# Side-chain changes in a nanobody designed against ribosomal protein bS16

The target is the bacterial small ribosomal subunit protein bS16.

Target sequence: MLVKIRLMRIGSKKNPFYRIVATDSRSPRDGKFLEILGHYDPRKKPHHVEINTDRVKDWISKGAQPTVRVGRLISELN

Starting nanobody sequence: QVQLQESGGGLVQAGGSLRLSCATSTHLSSLVSVAWFRQAPGKEREFVAVLLLTFNITDYANSVKNRFTISRDNAKNTVYLQMNSLKPEDTAVYYCAAGLKFGRYRDPESWSNWGQGTQVTVSS

Every structure and every reported effect on binding comes from computation, not experiment.

## 1. Leu52Met

The first round changes Leu52 in the binder's CDR2 (numbering runs sequentially along each chain), which rests against target Ile60. With methionine there, the binder's predicted hold on the target is looser, and the starting design remains the incumbent. Met52 keeps the Ile60 contact and also reaches target Lys57, so the contacts alone do not explain the loss. A flexible methionine may cost more to fix in place than a branched leucine.

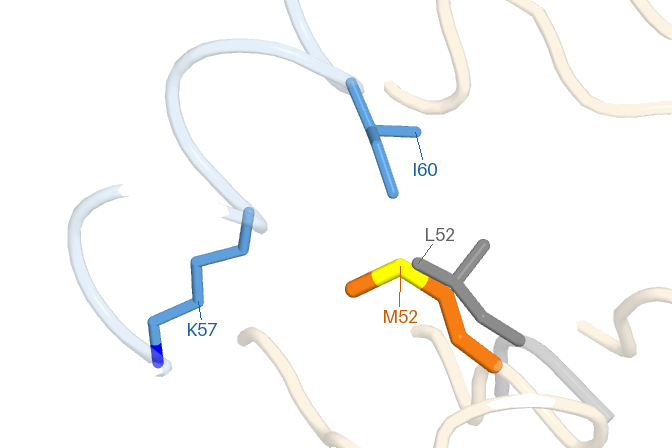
Leu52Met beside target Lys57 and Ile60, with the old side chain in gray, the new one in orange and target residues in blue. These views use one predicted model apiece and draw its polar contacts as dashes; the description keeps to bonds found in a majority of the models.

## 2. Thr54Leu

Thr54, also in CDR2, lies against Gly71 in a target helix. With Thr54Leu, the modelled association seems to hold about level, and the incumbent keeps its threonine. Leu54 gives up the Gly71 contact, while its backbone forms a hydrogen bond to target Asn78. The loss and the gain may roughly cancel.

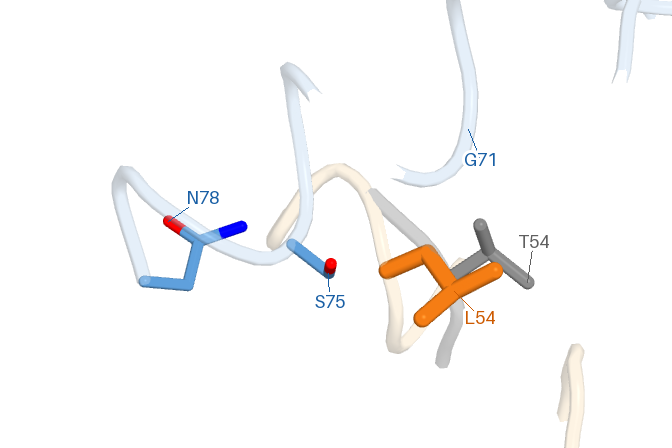
Thr54Leu with target Gly71, Ser75 and Asn78.

## 3. Asp59Ile

Asp59 in CDR2 sits against target Lys57 and here becomes isoleucine. Predicted affinity is greatly diminished versus the incumbent, so the change is dropped. The variant cannot be placed reliably on the target, leaving its contacts unknown. A plausible cause is the removal of a negative charge beside the positively charged lysine.

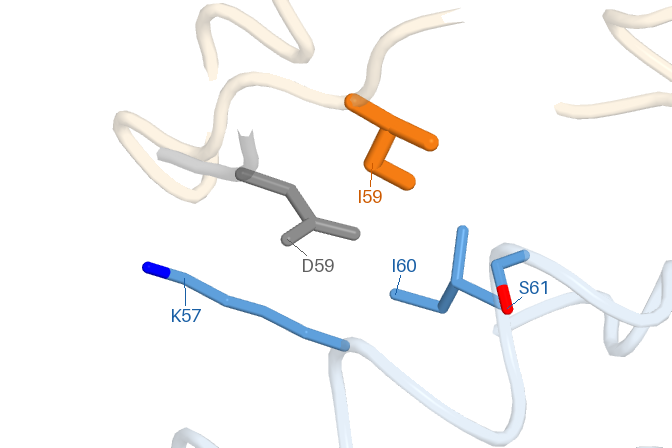
Asp59Ile with target Lys57, Ile60 and Ser61.

## 4. Phe55His

Phe55 in CDR2 covers a largely nonpolar target patch of Ile60, Pro66, Val70, Gly71 and Ile74, and its backbone hydrogen-bonds to target Asn78. The change to histidine leaves the predicted hold looser, and phenylalanine stays. No dependable binding geometry emerges for the variant. Histidine retains a flat ring, but its polar nitrogens probably suit this hydrophobic surface less well.

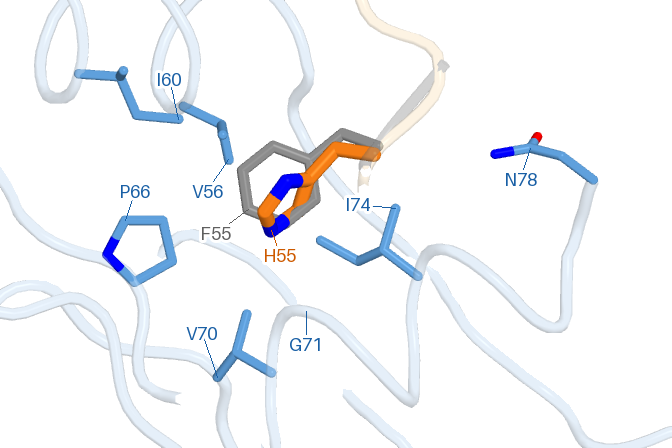
Phe55His laid onto the earlier design's pose, among target Ile60, Pro66, Val70, Gly71 and Ile74.

## 5. Asp59Gly

This round removes the side chain of binder Asp59, the neighbour of target Lys57. With Asp59Gly, the computed association seems to deteriorate sharply, and the incumbent stands. How the variant would sit is uncertain. Glycine may loosen the backbone, but since the bulkier isoleucine fares similarly, the missing carboxylate is the simpler explanation for both.

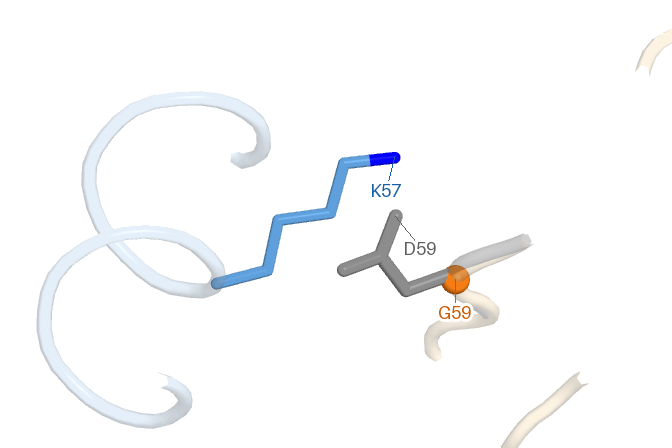
Asp59Gly laid onto the earlier design's pose, beside target Lys57.

## 6. Tyr105Lys

Tyr105 in CDR3 lies across Ile60 and Ser61 of a target helix and hydrogen-bonds to the backbone of target Lys57. With lysine in its place, predicted affinity falls far below the incumbent's, and the change is discarded. The modelled complex is too uncertain to assign contacts. Lysine can donate a hydrogen bond, but it lacks the rigid ring that presumably both covers the helix and aims the tyrosine hydroxyl.

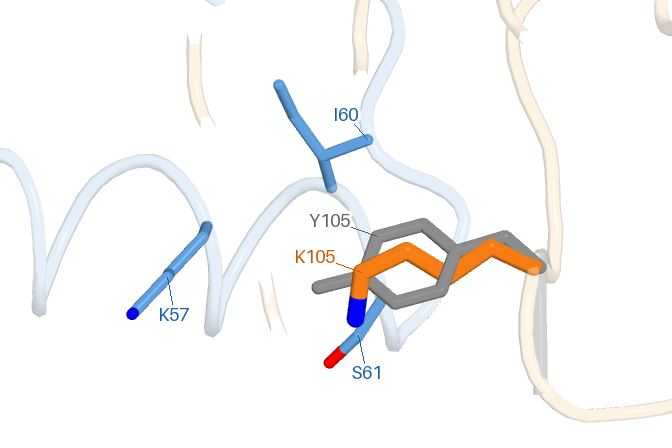
Tyr105Lys laid onto the earlier design's pose, with target Lys57, Ile60 and Ser61.

## 7. Tyr105Leu

Leucine now replaces binder Tyr105, which touches target Ile60 and Ser61 and bonds to the Lys57 backbone. The expected hold on the target is far looser, so tyrosine is retained. This variant has no trustworthy placement either. Hydrophobicity alone appears insufficient here, although the change cannot separate the value of the ring from that of the hydroxyl.

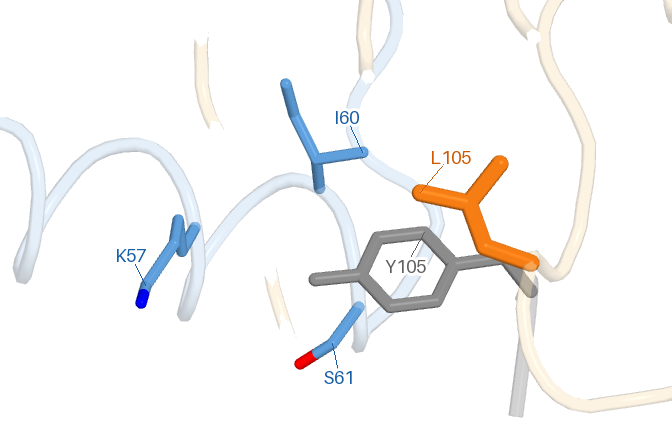
Tyr105Leu with target Lys57, Ile60 and Ser61.

## 8. Asp59Glu

Binder Asp59, in contact with target Lys57, is lengthened by one methylene group. With Asp59Glu, the predicted association seems to improve, and the variant becomes the incumbent. Glu59 still lies against Lys57 and now forms a salt bridge with it, while binder Leu52 also comes into contact with that lysine. The extra reach probably lets the carboxylate meet the lysine's amino group, consistent with the losses seen for uncharged replacements.

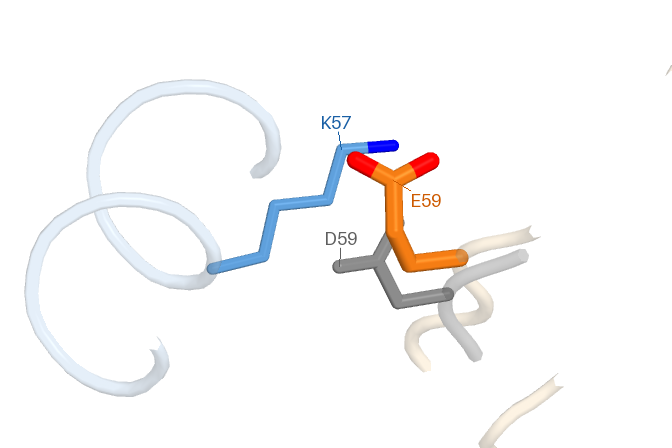
Asp59Glu beside target Lys57.

## 9. Thr54Tyr

In the design carrying Glu59, binder Thr54 still touches target Gly71 and is changed to tyrosine. Computed affinity is much diminished versus the incumbent, which is kept. The variant's contacts cannot be established. Glycine allows a close approach to a helix, and a large rigid ring may not fit where threonine or the more adaptable leucine can.

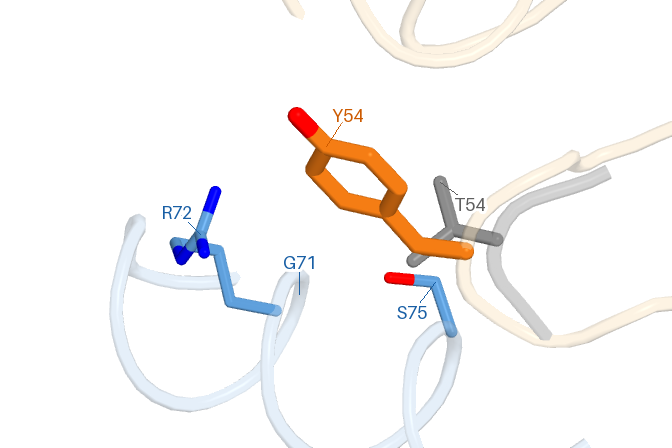
Thr54Tyr with target Gly71, Arg72 and Ser75.

## 10. Ile57Phe

The binder's Ile57, in CDR2, rests on Thr53, Val56 and Lys57 of the target. Changing it to phenylalanine gives a looser predicted hold, and the change is not carried forward.

Phe57 touches the same residues, but its neighbours' contacts shift. Binder Leu52 and Glu59 lose their packing against target Lys57, and binder Phe55 leaves target Val56 while gaining a backbone hydrogen bond to Asn78. The larger ring may therefore disturb the fit of the surrounding loop.

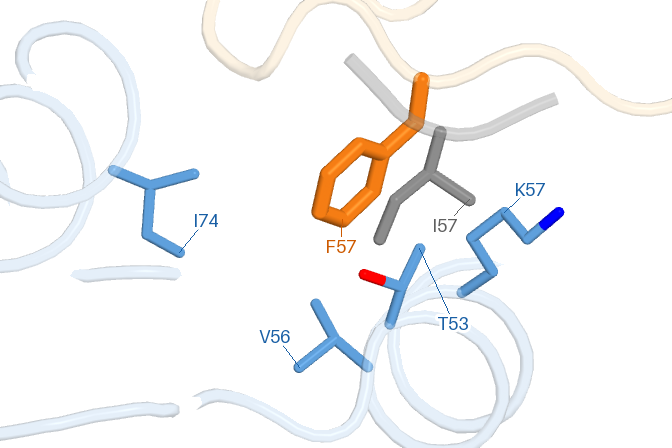
Ile57Phe with target Thr53, Val56, Lys57 and Ile74.

## 11. Leu52Ser

Binder Leu52 contacts both Lys57 and Ile60 of the target in the incumbent. With Leu52Ser, the modelled association seems to deteriorate severely, and leucine stays. No reliable complex is obtained. A small polar serine probably leaves a gap, at the interface or within the binder's own loop. Together with the methionine result, this suggests that both nonpolar bulk and shape matter.

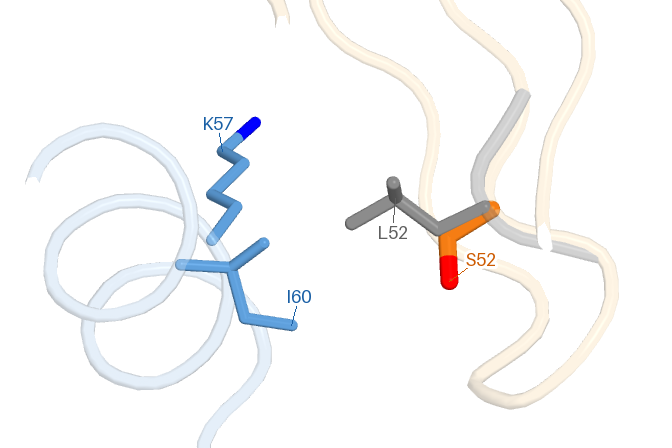
Leu52Ser laid onto the earlier design's pose, with target Lys57 and Ile60.

## 12. Phe55Arg

Arginine replaces binder Phe55, which at this stage lies among target Val56, Ile60, Pro66, Val70 and Ile74. Predicted affinity drops steeply relative to the incumbent, and the change is rejected. The variant's position on the target is unresolved. Burying a charge among these hydrocarbon side chains is likely to be costly, a stronger form of the mismatch proposed for histidine.

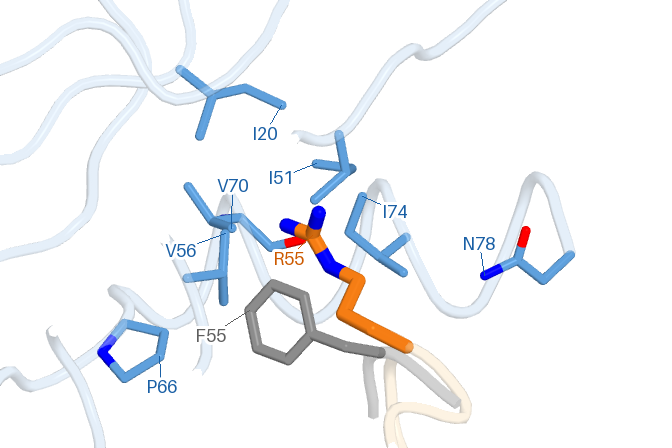
Phe55Arg laid onto the earlier design's pose, with target residues including Val56, Pro66, Val70 and Ile74.

## 13. Thr54Glu

Binder Thr54, next to target Gly71, becomes glutamate. The computed hold on the target is much looser, leaving the incumbent in place, and the new contacts cannot be read with any confidence. Although Arg72 follows Gly71 in the target, an acid brings no evident benefit. As with tyrosine, the close approach to the helix may be the obstacle, here because a carboxylate would have to shed water.

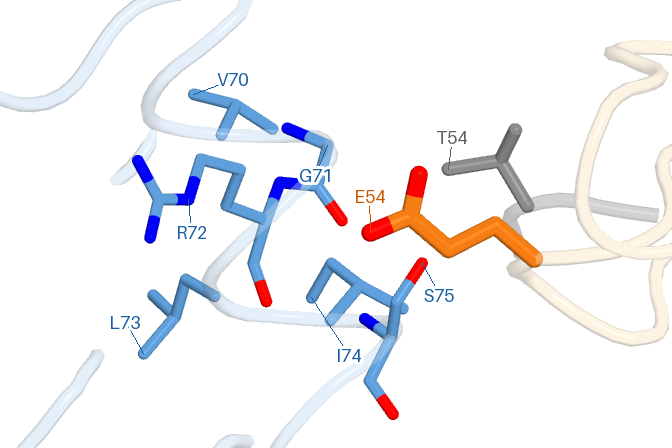
Thr54Glu laid onto the earlier design's pose, beside the target stretch from Val70 to Ser75.

## 14. Tyr105Thr

This round puts a smaller hydroxyl-bearing residue in place of binder Tyr105, which spans target Ile60 and Ser61 and bonds to the Lys57 backbone. With Tyr105Thr, the predicted association seems to deteriorate greatly, and tyrosine is kept. The binding arrangement is again uncertain. Threonine is probably too short to make the same bond, and like lysine and leucine it offers no aromatic face.

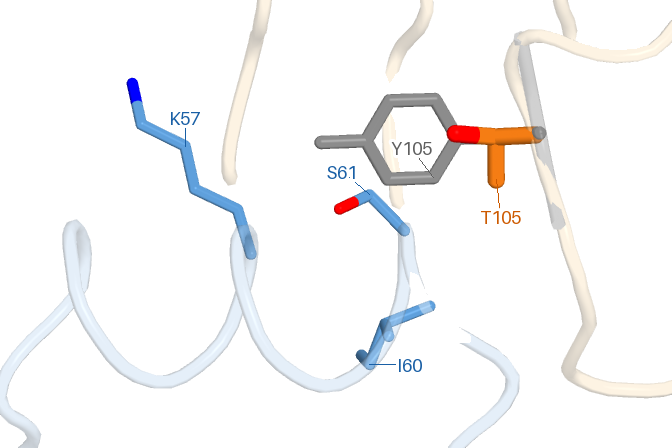
Tyr105Thr laid onto the earlier design's pose, with target Lys57, Ile60 and Ser61.

## 15. Phe102Pro

Phe102 in CDR3 touches target Ile60 and Pro66, and its backbone hydrogen-bonds to Gln65 in a target loop. After the change to proline, expected affinity is far below that of the incumbent, which stands. The variant yields no credible pose. Proline removes the aromatic ring, restricts the backbone and lacks an amide hydrogen, and any of these could contribute.

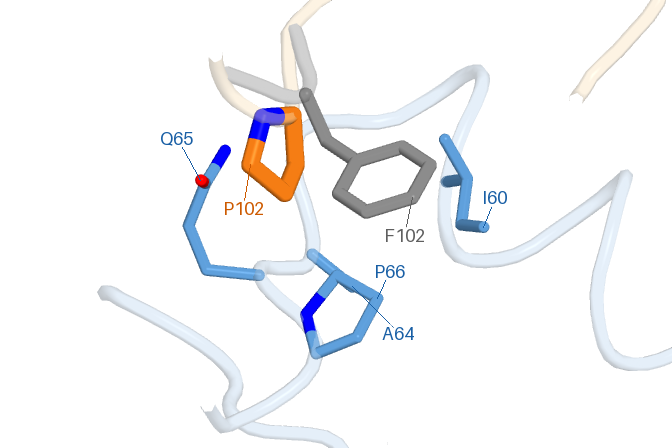
Phe102Pro laid onto the earlier design's pose, with target Ile60, Ala64, Gln65 and Pro66.

## 16. Phe55Leu

Leucine replaces binder Phe55 against target Val56, Ile60, Pro66, Val70 and Ile74. The predicted hold is tighter, and this design, carrying Leu55 and Glu59, becomes the incumbent.

Leu55 touches target Pro66, Gly71 and Ile74. Nearby, binder Asn56 gains a hydrogen bond to the backbone of target Asn78, and binder Ile57 exchanges target Val56 for Ile74. Binder Leu52 parts from target Lys57, and binder Thr54 from target Gly71. A smaller side chain may let the loop settle more comfortably, provided it stays nonpolar, which histidine and arginine do not.

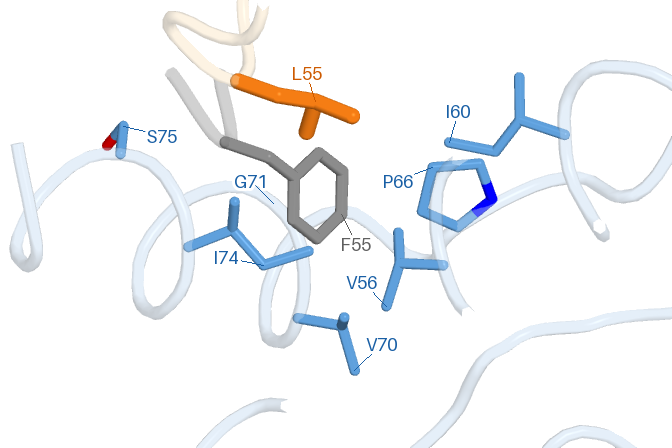
Phe55Leu among target Val56, Ile60, Pro66, Val70, Gly71 and Ile74.

## 17. Ile57Leu

Binder Ile57, now against target Thr53, Lys57 and Ile74, is exchanged for its isomer. With Ile57Leu, the computed association seems to improve, and the variant becomes the incumbent. Leu57 has the same partners, while binder Leu52 loses contact with target Ile60 and binder Asn56 loses its bond to the backbone of target Asn78. These contacts do not account for the gain. Moving the branch point outward may ease the fit without adding the bulk of phenylalanine.

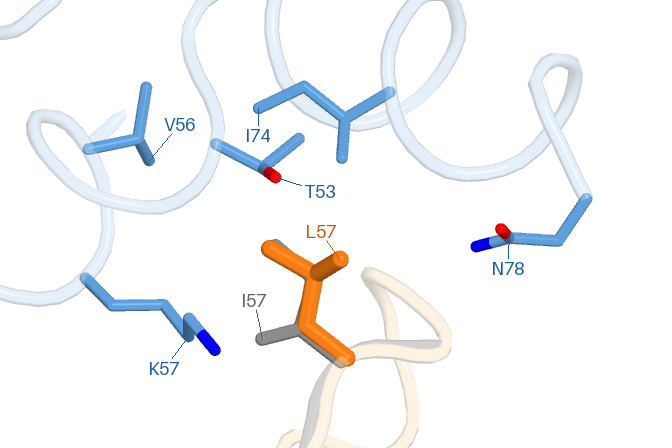
Ile57Leu with target Thr53, Val56, Lys57, Ile74 and Asn78.

## The resulting design

The best design overall combines Phe55Leu, Ile57Leu and Asp59Glu, all in CDR2. Its predicted binding is far stronger than that of the starting nanobody, and its interface is modelled with confidence.

Final sequence: QVQLQESGGGLVQAGGSLRLSCATSTHLSSLVSVAWFRQAPGKEREFVAVLLLTLNLTEYANSVKNRFTISRDNAKNTVYLQMNSLKPEDTAVYYCAAGLKFGRYRDPESWSNWGQGTQVTVSS

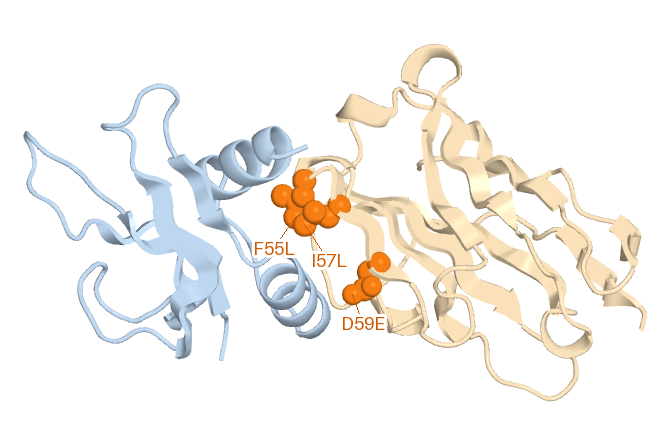
The whole final complex, with the target in pale blue, the binder in pale orange and the side chains that differ from the start as orange spheres.

## What bS16 wants from a binder

In CDR2, the predictions favor medium-sized nonpolar side chains alongside a well-placed acid. Leucine at binder position 55 covers target Pro66, Gly71 and Ile74, and leucine at 57 meets target Thr53, Lys57 and Ile74. Position 59 calls for a negative charge, preferably glutamate, which forms a salt bridge with target Lys57. The backbones of binder Asn56 and Thr58 add hydrogen bonds to target Asn78 and Lys57, respectively.

In CDR3, they favor keeping Tyr105, which combines packing on target Ile60 and Ser61 with a hydrogen bond to the Lys57 backbone. Binder Phe102, against target Ile60 and Pro66 and bonded through its backbone to Gln65, is also worth keeping, though proline is the only alternative tried. Binder Arg104 touches target Ser61 and Lys62, but its importance is untested.

The predictions argue against polar or charged residues at binder position 55, phenylalanine at 57, loss of the acid at 59, proline at 102 and nonaromatic replacements at 105. Positions 52 and 54 deserve care even though neither contacts the target in the final model. In the earlier designs, leucine is preferred to methionine or serine at 52, and position 54 accepts threonine or leucine but not tyrosine or glutamate. Across this interface, suitable shape and charge appear to matter more than touching additional target residues.